The target is the PTS sugar transporter subunit IIB from Zobellella, or possibly one domain of it: MNHHSVVTELLAALGGADNLARLSHCATRLRVDLHDETRFDKERIERLAPVVAVIEGSVLGQHKAYQLVVGPDNSQALYQALVEAGRLEQGKERGRLKGLTRRLFGNRD

The starting binder is a nanobody (VHH) of 115 residues: QLQLVESGGGLVQAGGSMRLSCAASRNIANDHVGWHRQAPGKQRELVAKIISRGTVYADSVKGRFTISRDNTKNTVYLQMNSLKVEDTAVYYCAAYSYTESSDYWGQGTQVTVSS

The site combines strand residues of the target (R29, V52 through I55, and V69) with a charged stretch of helix (E43, E46, R47) and the loop that follows it (L48, A49, V51). The nanobody sets CDR3 against the strands and CDR2 against the helix and loop, with further contacts from CDR1 and the framework. Residues are numbered sequentially along each chain, without an antibody numbering scheme.

All structures and binding effects here are model predictions, and experiments might show something different. Each variant is built on, and compared with, the best design so far, called the template.

The first variant pairs Y98L with D103I in CDR3, and predicted affinity falls sharply. In the template, binder Y98 hydrogen-bonds to the backbone of target V54. Binder D103 forms a salt bridge with target R29, hydrogen-bonds to T28 and rests against T28 and V69. Neither new side chain can make those polar interactions, which may be why the variant has no reliable binding pose. The two changes cannot be judged separately.

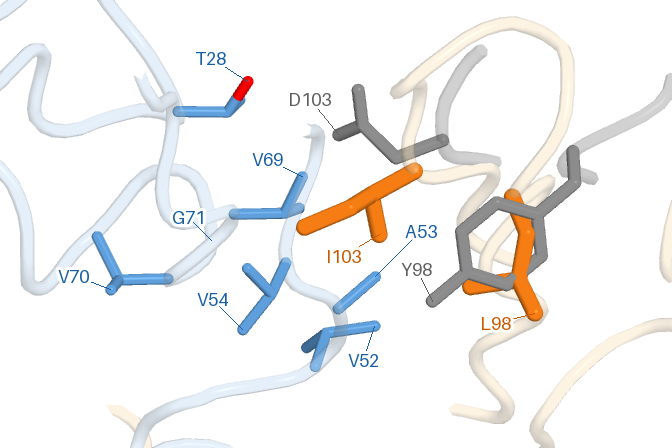
Y98L and D103I laid onto the template's pose near target T28, V54 and V69, with old side chains in gray, new ones in orange and target residues in blue. Here and below, any dashes link polar atoms that lie close in one sampled model; only those that persist from model to model count as bonds in the text.

Y96L, a single change in CDR3, ranks far worse. Binder Y96 lies on a hydrophobic patch formed by target A53, I55 and V69, and with leucine there the nanobody can no longer be placed with confidence. Leucine is hydrophobic too, so the patch seems to need something more, perhaps the reach and flat face of a ring.

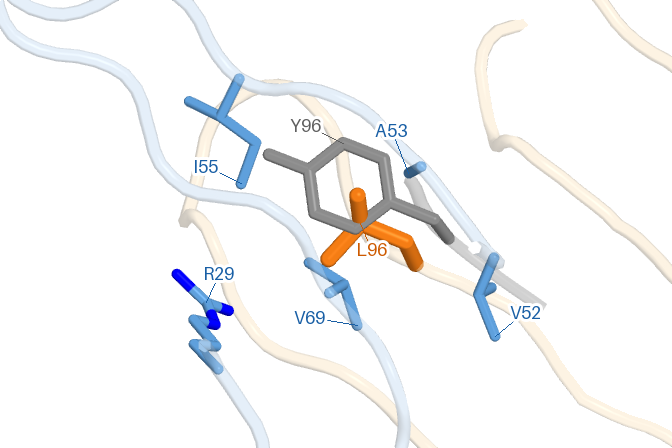
Y96L beside target R29, V52, A53, I55 and V69.

At the same position, Y96F is expected to help. Phenylalanine keeps the ring and its contacts with target A53, I55 and V69, giving up only the hydroxyl. A hydroxyl is costly to bury without a hydrogen-bonding partner, so a plain ring plausibly suits this nonpolar surface better. The gain comes even though binder D103 loses its hydrogen bond to target T28. This variant becomes the template.

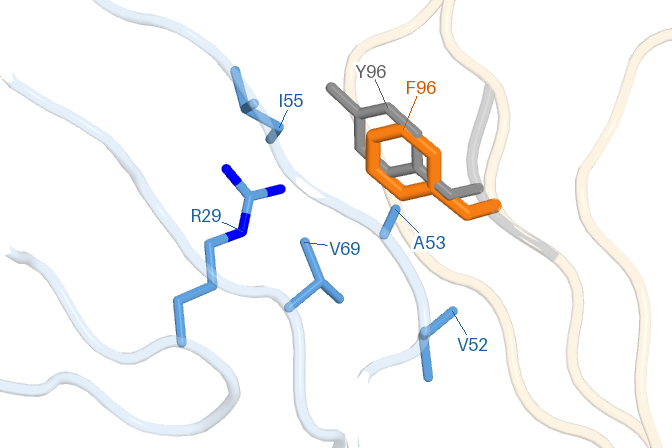
Y96F with target R29, V52, A53, I55 and V69.

In CDR2, K49D is predicted to be strongly deleterious. Binder K49 donates hydrogen bonds to the backbone of target E46, L48 and V51 while lying against R47. Backbone carbonyls near the end of a helix make a natural site for a positive amino group. Aspartate is shorter, negative and unable to donate those bonds, which likely explains why no convincing complex emerges.

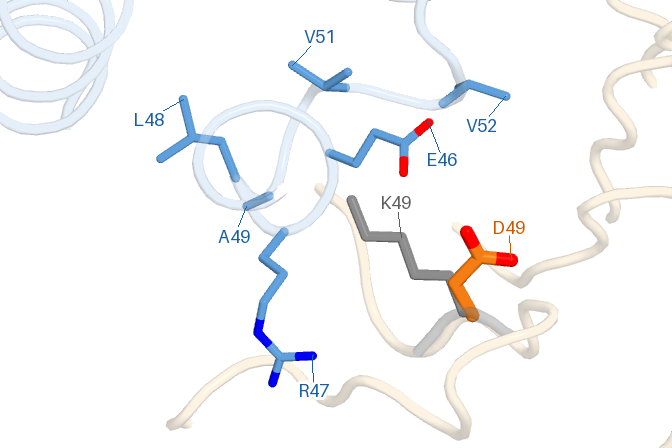
K49D overlaid on the template's pose, among target E46, R47, L48 and V51.

Combining S52M in CDR2 with F96V in CDR3 is expected to reduce affinity greatly. Binder S52 only grazes target E46, whereas binder F96 covers target A53, I55 and V69. The variant has no dependable pose. Valine is probably too small to replace the ring, in line with the leucine result, although the bulkier methionine may also contribute.

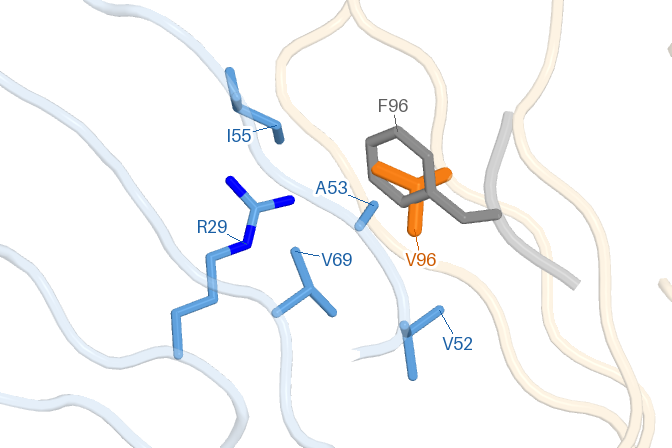
F96V facing target R29, V52, A53, I55 and V69.

With Y98F and S101N, both in CDR3, predicted affinity rises. In the current template, binder Y98 hydrogen-bonds to target E46; phenylalanine instead settles against target A53 and I55. Binder N101 keeps the backbone hydrogen bond that serine makes to target R29 and adds one from its side chain. Contact with target V52 also passes from binder W105 to F96. Wider hydrophobic coverage, the extra hydrogen bond or both could be responsible, and both changes are carried forward.

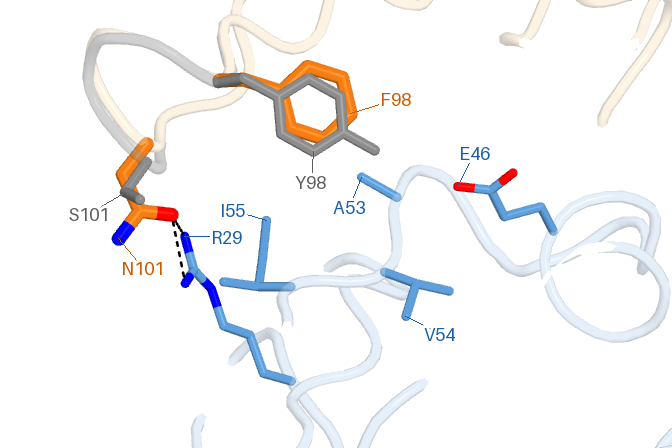
Y98F and S101N alongside target R29, E46, A53, V54 and I55.

On this new template, F96L ranks far worse. Binder F96 now spans target V52, A53, I55 and V69, and replacing it leaves the binding mode uncertain. Even with binder F98 sharing the patch in the template, leucine apparently cannot stand in for an aromatic side chain at 96.

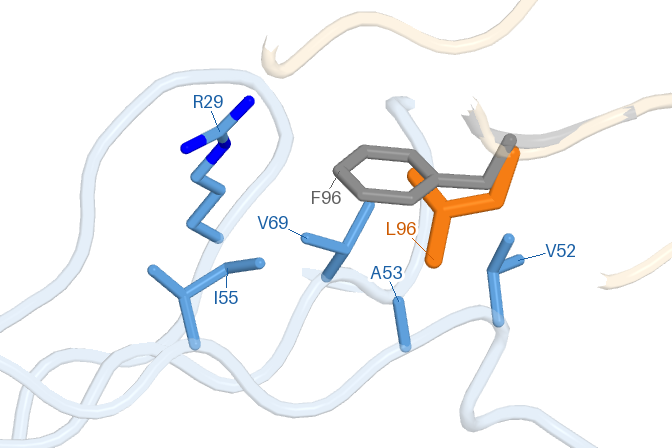
F96L laid onto the template's pose, with target V52, A53, I55 and V69.

H32P in CDR1 together with S52G in CDR2 is expected to hurt badly. Binder H32 hydrogen-bonds to the backbone of target V52, while binder S52 has no lasting contact in this template. Proline cannot supply that bond and restricts its own backbone, whereas glycine makes a loop more flexible. Any of these effects could account for the lack of a well-defined complex.

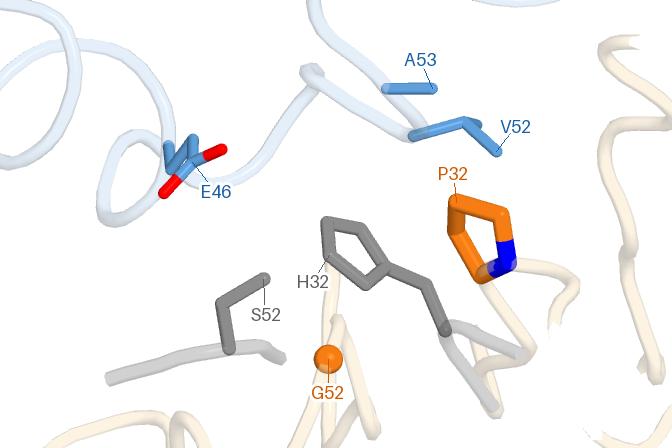
H32P and S52G near target E46, V52 and A53.

Predicted affinity drops steeply when H32K is paired with F96Q. The changes replace both the histidine that bonds to the backbone of target V52 and the ring that covers target V52, A53, I55 and V69, and no reliable pose remains. A polar glutamine looks ill suited to that hydrophobic surface, so the result says little about lysine at 32 by itself.

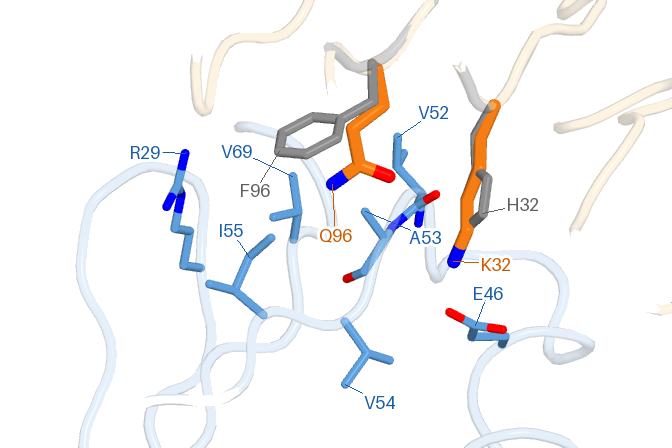
H32K and F96Q overlaid on the template's pose, near target E46, V52, A53, I55 and V69.

The CDR2 pair I51L and R53W is predicted to be highly deleterious. Binder I51 sits against target E46 and R47, and binder R53 lies along target E43 and forms a salt bridge with it. Tryptophan removes the positive charge and adds rigid bulk, while leucine moves the branch point of the side chain. Either could spoil the fit to the helix, and the variant cannot be placed with any certainty.

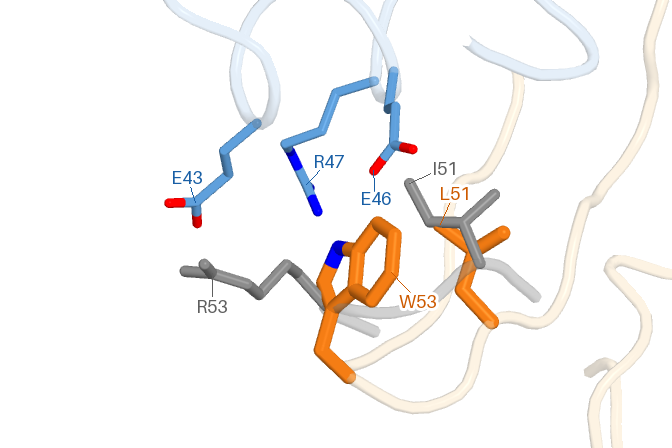
I51L and R53W laid onto the template's pose beside target E43, E46 and R47.

Back in CDR3, N101D with D103L is expected to enhance affinity. Binder D101 retains the backbone hydrogen bond to target R29, and its side chain forms a salt bridge where asparagine makes a hydrogen bond. Binder D103 has no stable contact in this template, while leucine there reaches target V52. In effect, the negative charge moves to where it has a partner, and a nonpolar side chain joins the hydrophobic patch. Neither change is tested alone, and both enter the template.

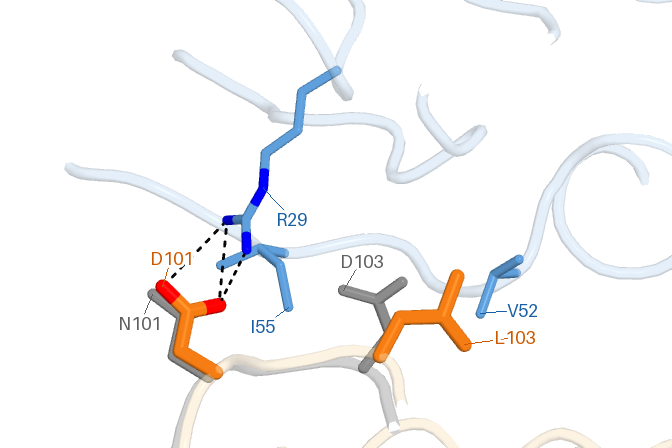
N101D and D103L with target R29, V52 and I55.

A variant carrying T55V in CDR2 and D101G in CDR3 ranks worse. Binder T55 makes a backbone hydrogen bond to target R47, which valine only brushes. Glycine at 101 preserves the backbone bond to target R29 but gives up the salt bridge, and binder F98 loses contact with target I55. The missing charge pair is a plausible cause, though the loss in CDR2 may matter as well.

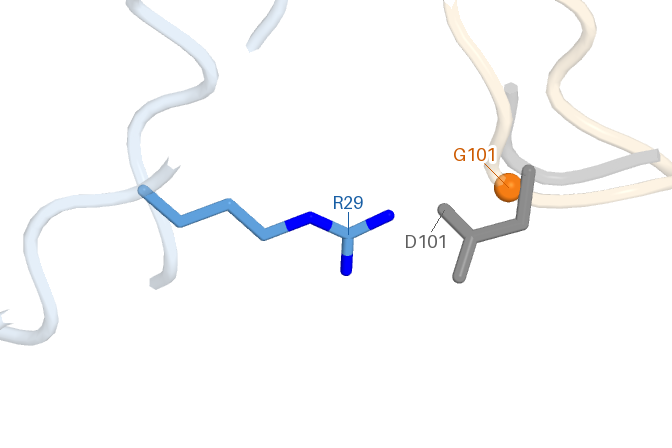
D101G next to target R29.

F96Y, which restores the starting residue, is expected to hurt. Tyrosine still meets target V52, A53 and V69 but lacks the contact that phenylalanine makes with I55. Since tyrosine does reach I55 in the starting design and ranks below phenylalanine there too, the more consistent explanation is that the hydroxyl is unwelcome on this patch.

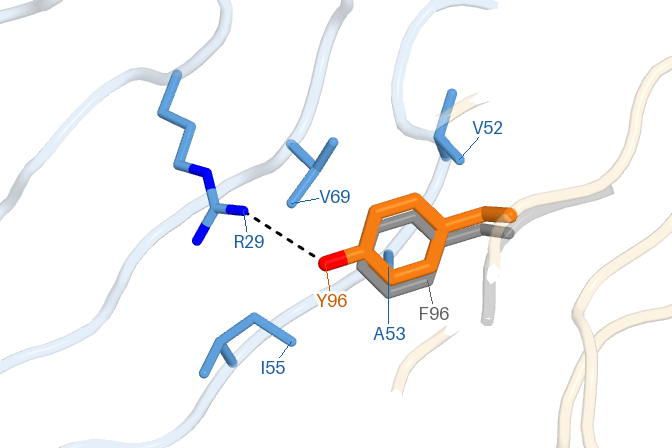
F96Y against target R29, V52, A53, I55 and V69.

When F96Y is joined by V56T in CDR2, predicted affinity falls far below the template's. Binder V56 leans on target R47 and binder F96 on the hydrophobic patch, and with both replaced there is no trustworthy pose. F96Y alone does less harm, which suggests that V56T adds to the damage, at least in this combination. Threonine has nearly the shape of valine, so its polarity may be the problem.

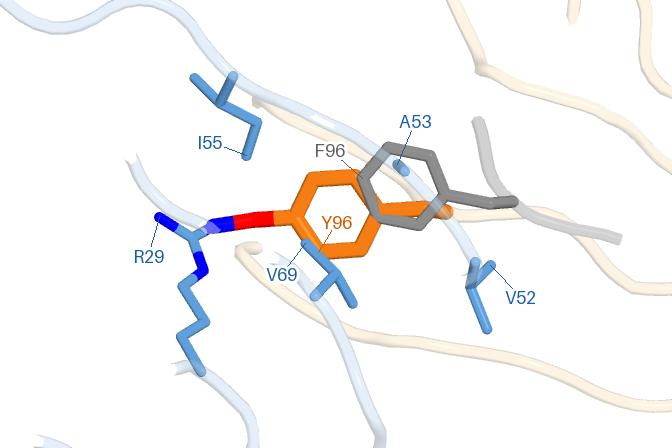
The F96Y change of this pair, with target R29, V52, A53, I55 and V69.

K49E with D101E is expected to reduce affinity severely. In the template, binder K49 bonds to the backbone of target E46, L48 and V51, and binder D101 pairs with target R29. The variant finds no clear binding mode. D101E keeps its charge and only lengthens the side chain, so the charge reversal at 49 is the likelier cause, echoing K49D, though it is not isolated here.

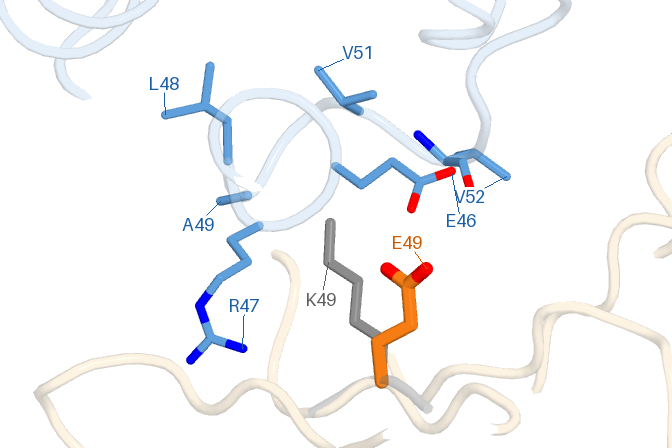
K49E overlaid on the template's pose, near target E46, R47, L48 and V51.

K49P combined with F98R ranks far worse. Proline has no amino group to offer the backbone of target E46, L48 and V51, and arginine brings a charge to where binder F98 covers target A53 and I55. Both the polar and the hydrophobic parts of the interface are probably disturbed, but without a reliable pose or separate variants their shares are unknown.

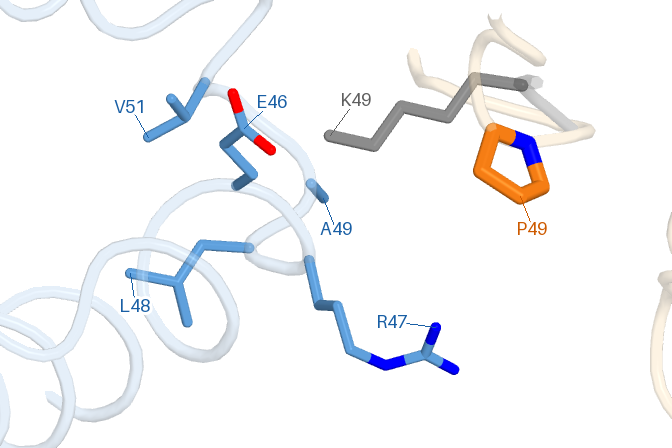
K49P laid onto the template's pose, with target E46, R47, L48, A49 and V51.

The best design overall carries Y96F, Y98F, S101D (by way of asparagine) and D103L, all in CDR3. It ranks far better than the start, and its interface is predicted with confidence.

Its sequence is: QLQLVESGGGLVQAGGSMRLSCAASRNIANDHVGWHRQAPGKQRELVAKIISRGTVYADSVKGRFTISRDNTKNTVYLQMNSLKVEDTAVYYCAAFSFTEDSLYWGQGTQVTVSS

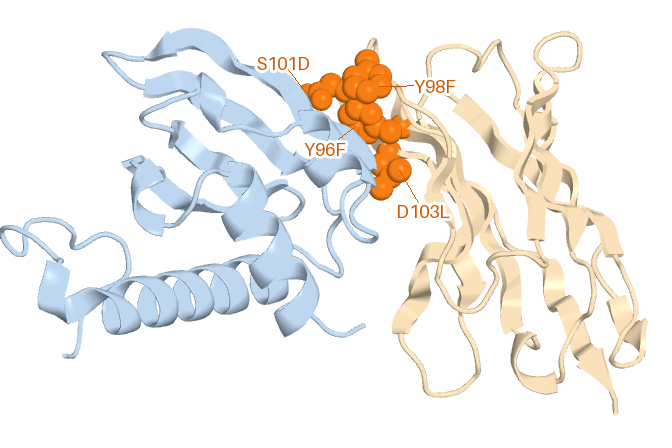
The whole final complex, with the target in pale blue, the binder in pale orange and the side chains that differ from the start as orange spheres.

The predictions favor a binder that covers the hydrophobic patch of target V52, A53, I55 and V69 with nonpolar side chains. Binder position 96 gives the clearest lesson: phenylalanine ranks above tyrosine, and leucine falls far below either. Binder F98 and L103 extend that coverage, and an aspartate at 101 pairs with target R29 beside it, although the support for each of these comes from paired changes.

At the target's helix and loop, the predictions favor a lysine at binder position 49, long and positive enough to engage the backbone of target E46, L48 and V51. On less direct evidence, they also favor keeping binder R53 opposite target E43, binder I51, T55 and V56 around target R47, and binder H32 on the backbone of target V52. The main things to avoid are a negative charge at 49 and a non-aromatic side chain at 96. Proline at 32 or 49, arginine at 98 and threonine at 56 also call for caution, since each appears only in a variant with much lower predicted affinity.